User: A phenylalanine flanked by lysines marks a site on 50S ribosomal protein L19 from Candidatus Roizmanbacteria. What does an antibody Fv need to bind there?

The target is: MANHIIVKDVDCKIGDTIKISYSFKEGDKFKKQIFQGILLAIKGEGNNRMITVRKLSHDNLGIERIFPVISPFIESVTVVKHGVVRRSKLYFIRKLSESELRDRLT

The starting Fv is: VH: DVQLQQSGAELVRPGASVKLSCKASGYLFRYYLMHWVKQTPVHGLEWIGAINAGSGWNAYSQKFKGKATKTADKSSSTAYMELRSLTSEDSAVYYCTIKDPLIDALGYWGQGTLVTVSS VL: DIVMTQSPKSMSMSVGERVTLSCKASENVENALSWYQQKPEQSPKLLIYGASNRFTGVPDRFTGSGSATDFTLTLSSVQAEDLADYYCGQNLYSPYTFGAGTKLELK

Folding the sequences together gives this model.
């Protein structure tokens, strides 16, 4: 139902291209990773809110990541491009991938 | 134009504390990570940590945990760093610097604050 | 911590010469490598980010290249105003780490 969400003090709208900089543990080190993609979905309520972001590649292999909005591992979020994307196009983008890679830890 | 104005030089006694400030202008303070970097002739540039004033995200290099405490005040667009239990090894120039999220790099630096701990 | 090793420690050049500075990371830092210029009594100034991208206002005689562990900064034609210390730094792993620098001097 919601078409926008505040993530780390940044207002993100479904269809926007957003860039998420986050840290995750790799071995004994914390590695920064940047995930840039289209904000496809907002789910949950309050502190349980999640966003789904889909990175597209030229080979039609899409990767989706789900981020808890309040995750302490998100360093920053930036809106790279505001999108005007119809719901049917967002659904089409999602169906381009025959496999989904999910990282449950963000 | 992005500008970072740091507080003036400090001459302090061993064992004391000092609180440095860094005022940002020309951008939305809440959207960027403020980083702090120590520079000495012996150790060169050393990353202390970063803070996101918008989210309160706060990270420290292990070397500086217990030594440095970073805070931020969104209403004044000012970041602070307190150094405690000062020793001569804390004598340095301390920079604040902003990571530009679009390029993911430390693109804007304050002029530096010289801290001198005299015996 | 990731160790950033710069070479040479210093070099003397004439105006107009081509200069190549080296930075090697102890572990793979992908392209998360920046180059900084620091003149006496000044703060560091970003030159190159993402290994090869010039920051705003940086002359095109500065060229960054490399990836993973081996990086170079090339000045195609050194000018008098390029005399400074040059640092590399990685920001892929916490803590961010910097090289010890290369001092560029005129003959």
């Amino acid at each position: 139902m919601a078409n926008h969400i505040i993530v780390k003090d940044v207002d993100c709208k479904i269809g926007d291209t957003i860039k998420i900089s986050y840290s995750f543990k790799e071995g004994d080190k914390f590695k920064k990773q940047i995930f840039q993609g289209i904000l496809l979905a907002i789910k949950g309520e309050g502190n349980n809110r999640m966003i789904t972001v889909r990175k597209l590649s030229h080979d039609n292999l899409g990767i989706e990541r789900i981020f808890p909005v309040i995750s302490p591992f998100i360093e920053s979020v930036t809106v790279v491009k505001h999108g005007v994307v119809r719901r049917s196009k967002l659904y089409f983008i999602r169906k381009l991938s025959e496999s989904e890679l999910r990282d449950r830890l963000t | 134009d992005v500008q970072l104005q740091q507080s003036g030089a400090e001459l302090v006694r061993p064992g004391a504390s000092v609180k440095l400030s860094c005022k940002a202008s020309g951008y939305l303070f809440r959207y960027y990570l403020m980083h702090w970097v120590k520079q000495t002739p012996v150790h060169g540039l050393e990353w202390i940590g970063a803070i996101n004033a918008g989210s309160g995200w706060n990270a420290y290099s292990q070397k500086f945990k217990g030594k440095a405490t970073k805070t931020a005040d969104k209403s004044s667009s000012t970041a602070y760093m307190e150094l405690r239990s000062l020793t001569s090894e804390d004598s340095a120039v301390y920079y604040c610097t902003i990571k530009d999220p679009l390029i993911d790099a430390l693109g804007y630096w304050g002029q530096g604050t010289l801290v001198t701990v005299s015996s | 911590d990731i160790v950033m090793t710069q070479s040479p420690k210093s070099m003397s050049m004439s105006v107009g010469e081509r200069v190549t500075l080296s930075c090697k990371a102890s572990e793979n830092v992908e392209n998360a490598l920046s180059w900084y210029q620091q003149k006496p009594e000044q703060s560091p100034k970003l030159l190159i980010y993402g290994a090869s991208n010039r920051f705003t206002g940086v002359p095109d005689r500065f060229t960054g290249s490399g990836s993973a562990t081996d990086f170079t900064l090339t000045l195609s034609s050194v000018q008098a105003e390029d005399l400074a210390d040059y640092y590399c730094g990685q920001n892929l792993y916490s803590p961010y780490t910097f090289g010890a620098g290369t001092k560029l001097e005129l003959k």

Model: Every structure and binding effect here, however plausible, is computed rather than measured. Numbering runs sequentially along each chain. Residues marked VH or VL are the antibody's, and unmarked ones are the target's.

User: The first substitution is VL S94R, in CDR-L3, where the serine makes a backbone-to-backbone hydrogen bond with Phe30. Is it beneficial, detrimental or neutral?

Model: Beneficial, with a large predicted gain, so this becomes the current lead. The arginine keeps that bond, packs against Phe30 and hydrogen-bonds to Ser23. Its length probably lets it cover the ring while reaching a polar partner. Elsewhere, VH Leu33 now touches Ser76, and framework VH Lys74 forms a salt bridge with Asp9.

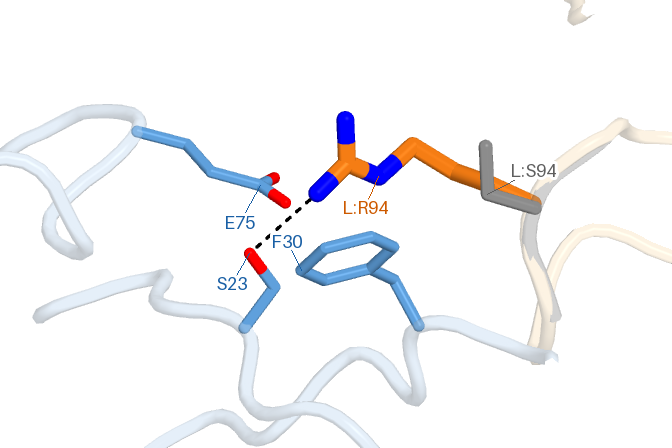
VL S94R is shown near Ser23, Phe30 and Glu75, with the old side chain gray, the new one orange and target residues blue. Dashes in these pictures mark polar contacts in a single prediction; a bond that most other predictions lack is treated as absent in the text.

User: Next is VH Y27M with VL E30Y/L92S. VH Tyr27 has no steady contact, VL Glu30 forms a salt bridge with Lys31, and VL Leu92 packs on Lys31 and pairs backbones with Lys32. Does the variant bind more or less avidly than the current lead?

Model: Less avidly, by prediction. The methionine makes no steady contact, the tyrosine packs on Lys31, and the serine keeps only the backbone bond. Lys31 may miss its charge partner and the leucine, though the effects cannot be separated.

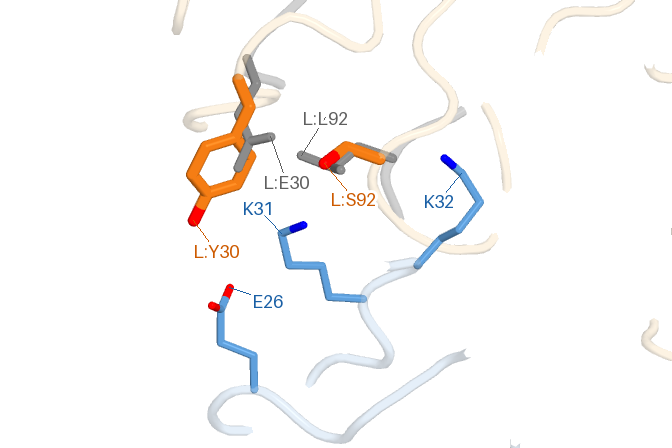
VL E30Y/L92S is shown with Glu26, Lys31 and Lys32.

User: VH Leu33, in CDR-H1, rests against Glu75 and Ser76. True or false: VH L33F would favor binding.

Model: False; it is predicted to disfavor binding strongly, and no reliable complex emerges. A rigid ring is probably too bulky for this polar spot.

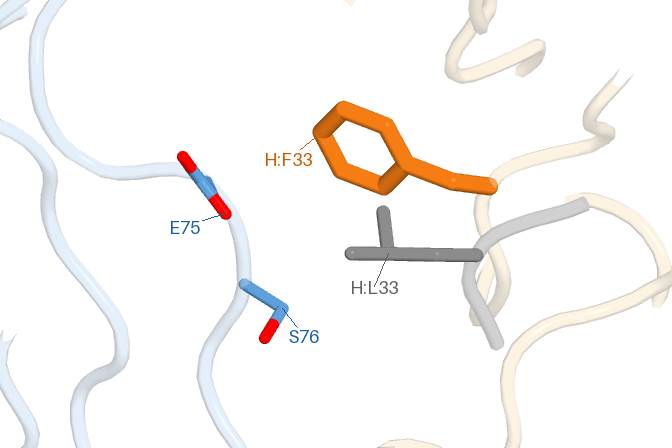
VH L33F is shown with Glu75 and Ser76.

User: VL L92N/R94P replaces the leucine on Lys31 and the arginine on Ser23 and Phe30. Which label fits?

Model: Detrimental, with a large predicted loss and no dependable pose. Both old residues bond to the backbone of the target's strand. Proline has no amide hydrogen and could disrupt that pairing, but the asparagine may contribute too.

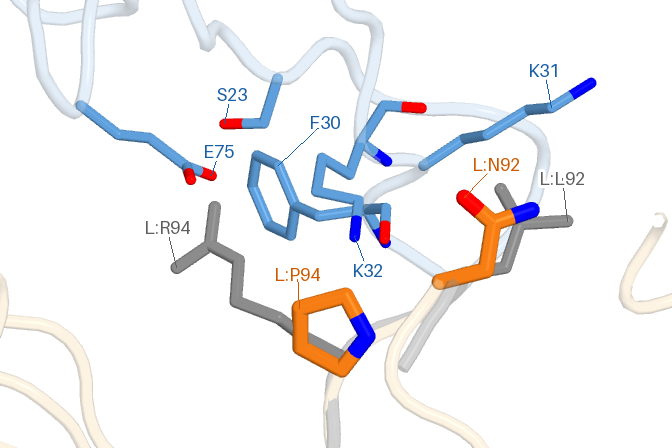
VL L92N/R94P is overlaid on the lead's pose near Ser23, Phe30, Lys31 and Lys32.

User: VH Arg30 forms a salt bridge with Asp9, and VH Ser55, in CDR-H2, touches Lys8. Is VH R30I/S55Y a stronger or weaker binder?

Model: Weaker, in the prediction. The tyrosine keeps Lys8 and adds hydrogen bonds to the backbone of Ile74 and Glu75. However, the isoleucine has no steady partner, and VH Leu33 leaves Ser76. The lost salt bridge may outweigh the new bonds.

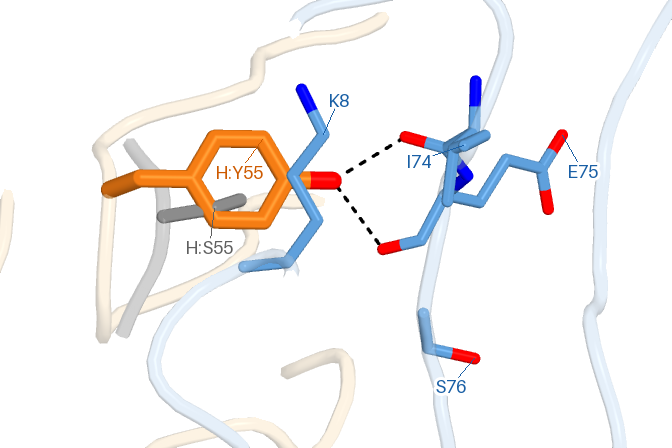
VH S55Y is shown with Lys8, Ile74, Glu75 and Ser76.

User: VH Asp104, in CDR-H3, packs on Lys32 and Ile34 and forms a salt bridge with that lysine. VL Leu92 still lies on Lys31. True or false: VH D104M with VL L92D would help.

Model: False; predicted binding falls sharply, and the pose becomes uncertain. An acid added near these lysines apparently cannot make up for removing both the existing salt bridge and the leucine's packing.

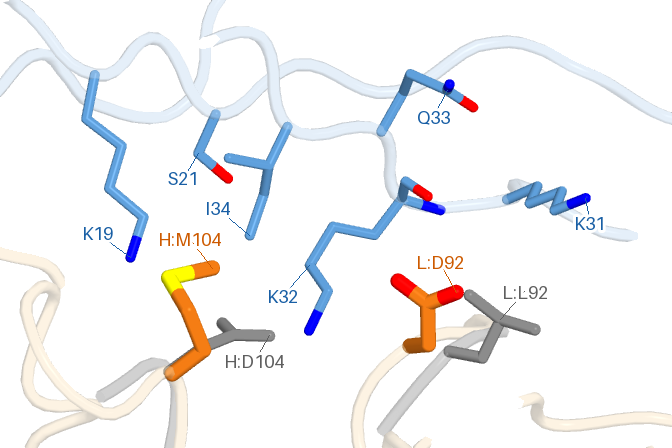
VH D104M and VL L92D are overlaid on the lead's pose near Lys31, Lys32 and Ile34.

User: How would you label VH L28T/K99R with VL R94P? VH Leu28 has no steady contact, VH Lys99 sits near the like-charged Lys32, and VL Arg94 holds Ser23 and Phe30.

Model: Detrimental, and heavily so in the prediction, with no trustworthy pose. Both variants with this proline fare badly, which makes it a suspect, although it never appears alone.

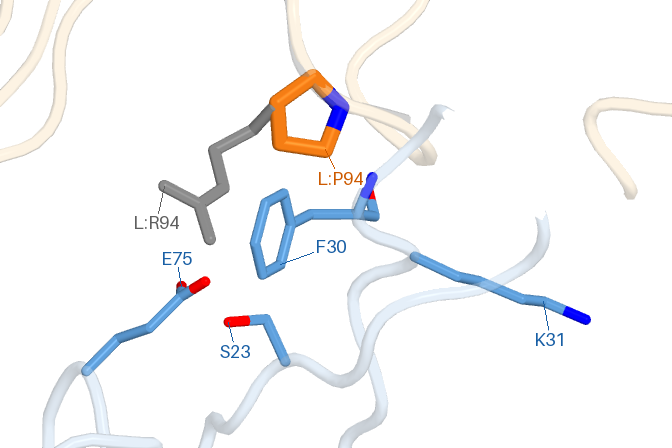
VL R94P is overlaid on the lead's pose near Ser23, Phe30 and Lys31.

User: VH Leu102, in CDR-H3, hydrogen-bonds to Lys19 through its backbone. Does VH L102N bind more or less avidly?

Model: About equally avidly, as modelled, so the current lead stays. The asparagine only grazes Lys19, suggesting that neither the leucine side chain nor that bond contributes much.

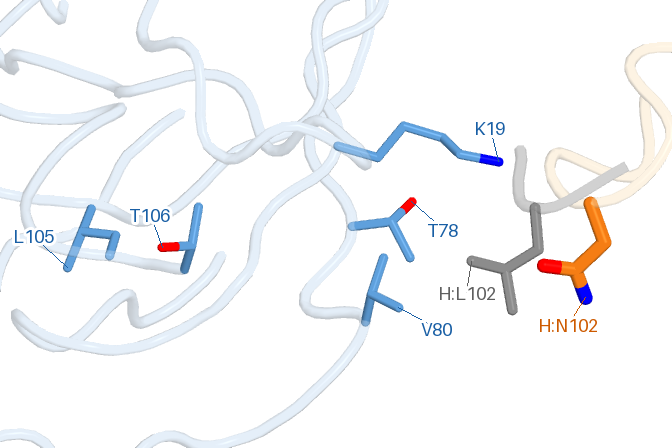
VH L102N is shown with Lys19, Thr78 and Val80.

User: VH R30K/L102Y with VL Y93H alters the partners of Asp9 and Lys19, plus a CDR-L3 tyrosine that hydrogen-bonds to Glu26 and packs on Lys29 and Lys31. True or false: this favors binding.

Model: False; a large loss is predicted, without a credible pose. The shorter histidine may fail to span the tyrosine's partners, but this round cannot single it out.

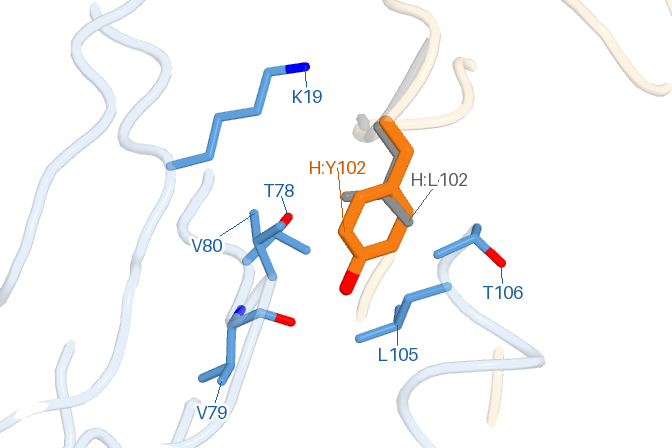
VH L102Y is overlaid on the lead's pose near Lys19, Thr78 and Val80.

User: In VH L28P/N52D/K99V, the leucine has no steady partner, the asparagine hydrogen-bonds to the backbone of Glu75, and the lysine lies near Lys32. Beneficial, detrimental or neutral?

Model: Detrimental, by a wide predicted margin, and the binding mode is unresolved. Aspartate could repel Glu75, and proline could distort CDR-H1, but the cause remains open.

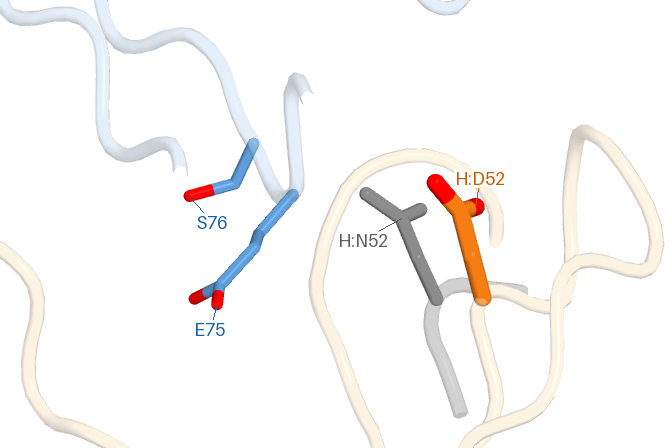
VH N52D is overlaid on the lead's pose near Glu75 and Ser76.

User: VH Asp104 pairs with the charge of Lys32, and the backbone of VL Asn91 hydrogen-bonds to the same residue. Is binding tighter or looser with VH D104F and VL N91L?

Model: Far looser, by prediction, with no convincing complex. Together they surround a charged amine with hydrophobic side chains, which is probably costly.

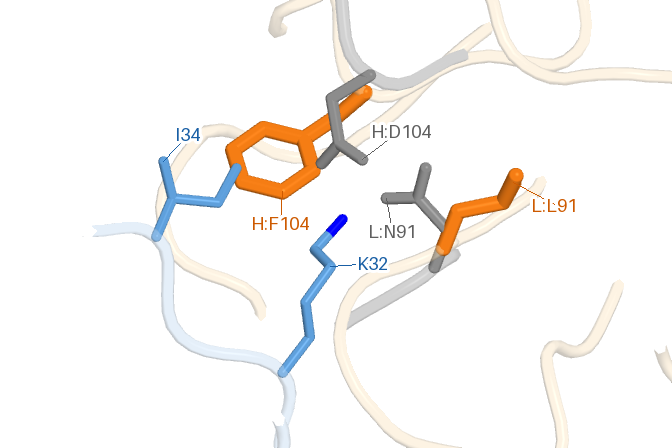
VH D104F and VL N91L are overlaid on the lead's pose near Lys32 and Ile34.

User: VL Tyr93 contacts Glu26, Lys29 and Lys31. True or false: VL Y93R alone would improve binding.

Model: False; predicted binding drops steeply, and no pose is reliable. Arginine could pair with Glu26, but it brings positive charge between two lysines. A neutral ring likely suits their aliphatic stems better, while its hydroxyl can serve the glutamate.

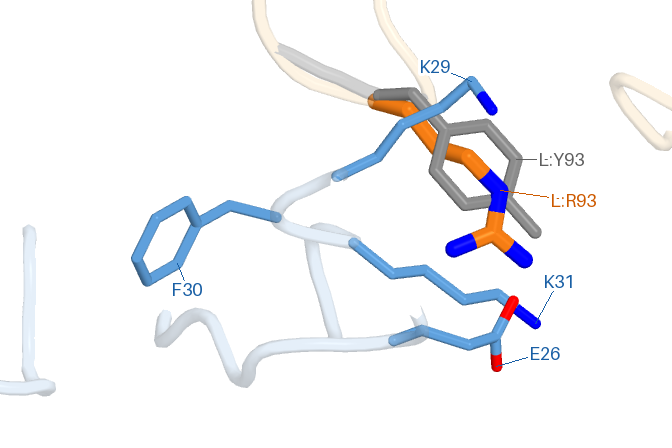
VL Y93R is overlaid on the lead's pose near Glu26, Lys29 and Lys31.

User: VH L28I/L33T changes one leucine without steady contacts and another that rests on Glu75 and Ser76. Which label applies?

Model: Beneficial, with a clear predicted gain, and it becomes the current lead. The isoleucine has no steady contact, while the threonine packs on Glu75 and hydrogen-bonds to it. VH Arg30 gains a bond to the backbone of Asp9, VH Ser55 gains one to that of Glu75, and VH Trp57 reaches Ile74. VH Lys99 no longer crowds Lys32. A small polar residue plausibly lets the loops settle closer, consistent with the earlier phenylalanine result, though the isoleucine may share the credit.

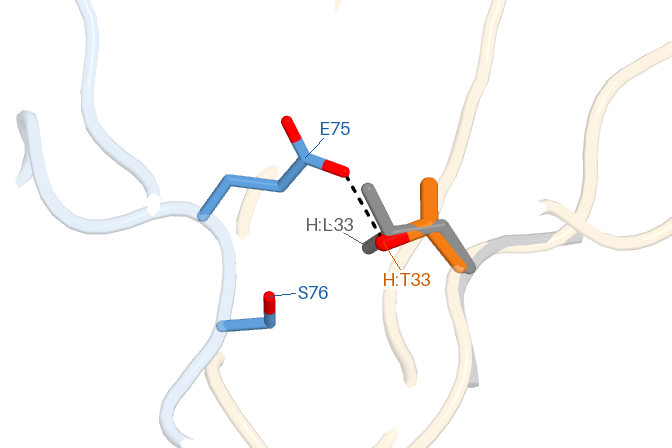
VH L33T is shown with Glu75 and Ser76.

User: VH Tyr31 packs on Val10, VH Gly54 brushes Lys8 and Asp9, and VL Tyr96 grazes Lys32. Does VH Y31L/G54K with VL Y96F bind more or less avidly?

Model: Much less avidly, as computed. The leucine and phenylalanine have no steady contacts. The new lysine packs on Asp9, while VH Arg30 loses its whole hold on that residue. The lysine may displace a better partner, and the lost Val10 packing could add to the cost.

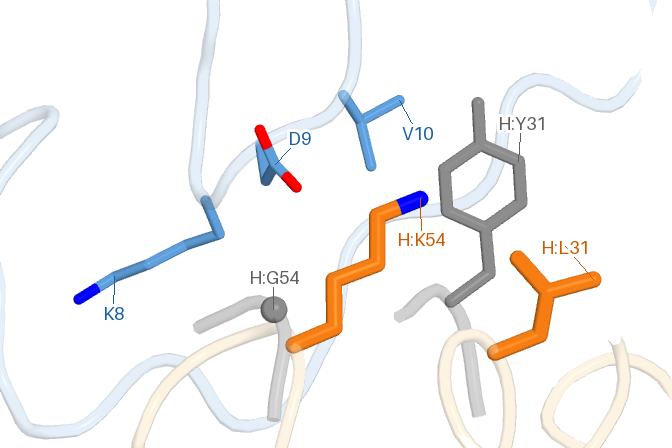
VH Y31L/G54K is shown with Lys8, Asp9 and Val10.

User: VH Trp57 covers Ile74 and Glu75, VL Asn91 hydrogen-bonds to Lys32, and VL Tyr93 spans Glu26, Lys29 and Lys31. True or false: VH W57Q with VL N91H/Y93R favors binding.

Model: False; it is predicted to hurt badly, leaving the pose undetermined. VL Y93R was damaging by itself, so this says little about the other two substitutions.

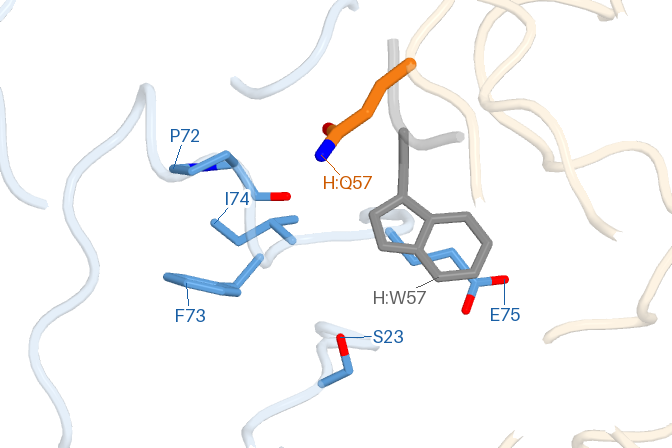
VH W57Q is overlaid on the lead's pose near Phe73, Ile74 and Glu75.

User: VH D104G removes the side chain that pairs with Lys32 and packs on Ile34. What is its label?

Model: Detrimental, with a clear predicted loss. Glycine scarcely reaches Lys32, and VH Lys99 again sits close to that like charge. The aspartate probably both anchors the target's lysine and offsets the positive charge nearby.

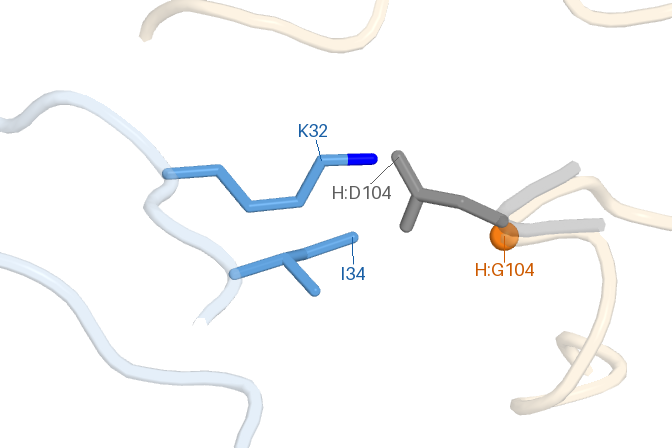
VH D104G is shown with Lys32 and Ile34.

User: VH Arg30 holds Asp9 by a salt bridge, packing and a bond to its backbone, while VH Ile103 only skims Lys19. Is VH R30K/I103K more or less avid?

Model: About equally avid, by prediction, so it is not carried forward. VH Lys30 reproduces the arginine's contacts, and VH Lys103 remains marginal. Either positive side chain seems to satisfy Asp9.

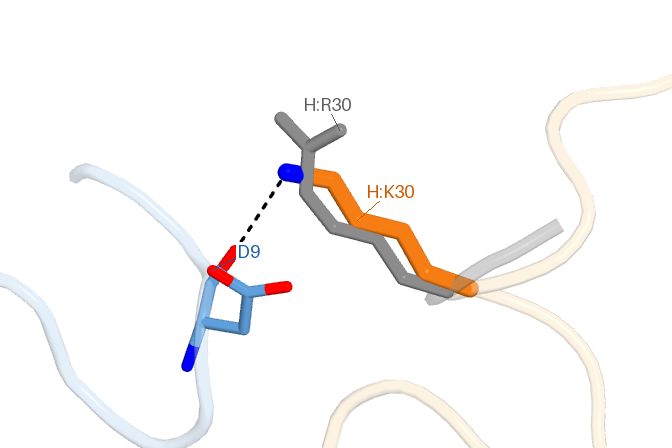
VH R30K is shown with Asp9.

User: VH Tyr32 has no steady contact, VH Lys99 now forms a salt bridge with Glu75, and VL Tyr96 lightly touches Lys32. True or false: VH Y32R/K99L with VL Y96E favors binding.

Model: True; predicted binding clearly improves, making this the current lead. The contacts do not explain it. The arginine and glutamate have no steady partners, the leucine just brushes Lys32 and Glu75, and VL Asn91 loses its bonds to Lys32. Less positive charge around Lys32 might help, but no substitution is isolated.

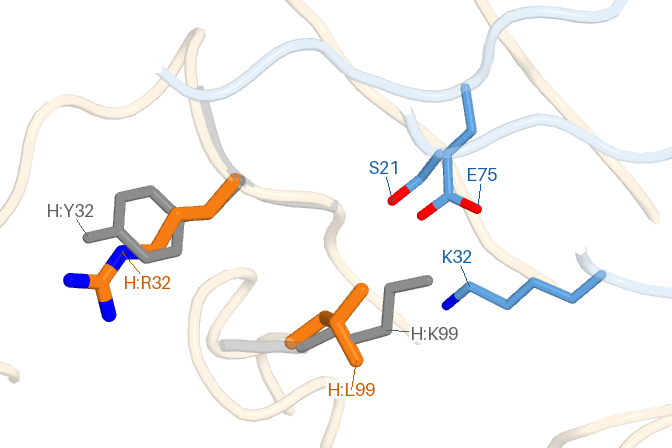
VH Y32R/K99L is shown with Ser21, Lys32 and Glu75.

User: Which design is best overall, and what does this target want?

Model: That last one, carrying VH L28I/Y32R/L33T/K99L and VL S94R/Y96E. It is predicted to bind far better than the start, with a confidently modelled interface.

Its sequence is: VH: DVQLQQSGAELVRPGASVKLSCKASGYIFRYRTMHWVKQTPVHGLEWIGAINAGSGWNAYSQKFKGKATKTADKSSSTAYMELRSLTSEDSAVYYCTILDPLIDALGYWGQGTLVTVSS VL: DIVMTQSPKSMSMSVGERVTLSCKASENVENALSWYQQKPEQSPKLLIYGASNRFTGVPDRFTGSGSATDFTLTLSSVQAEDLADYYCGQNLYRPETFGAGTKLELK

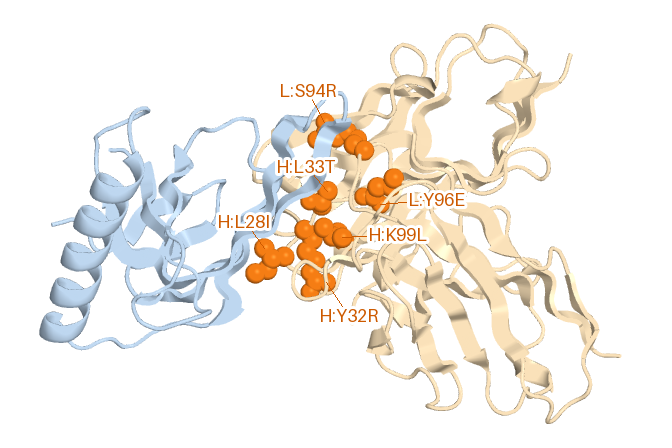
The whole final complex is shown with the target pale blue, the binder pale orange and the changed side chains as orange spheres.

The predictions favor a CDR-L3 that pairs backbones with the strand from Phe30 to Lys32, with VL Arg94 reaching Ser23 and Phe30, VL Tyr93 spanning Glu26 and two lysines, and VL Leu92 against Lys31. Acids meet the strand's positive charges: VL Glu27 at Lys29, VL Glu30 at Lys31 and, best supported, VH Asp104 at Lys32.

Across the site, they favor arginine or lysine at VH 30 for Asp9 and a small polar residue at VH 33 for Glu75. Aromatic VH Tyr31 and VH Trp57 cover Val10 and Ile74, though neither is tested alone. VH 102 and 103 appear more tolerant.

They disfavor a bulky ring at VH 33, arginine at VL 93 and loss of the acid at VH 104. On evidence from combined substitutions only, they also argue against proline at VL 94 and lysine at VH 54.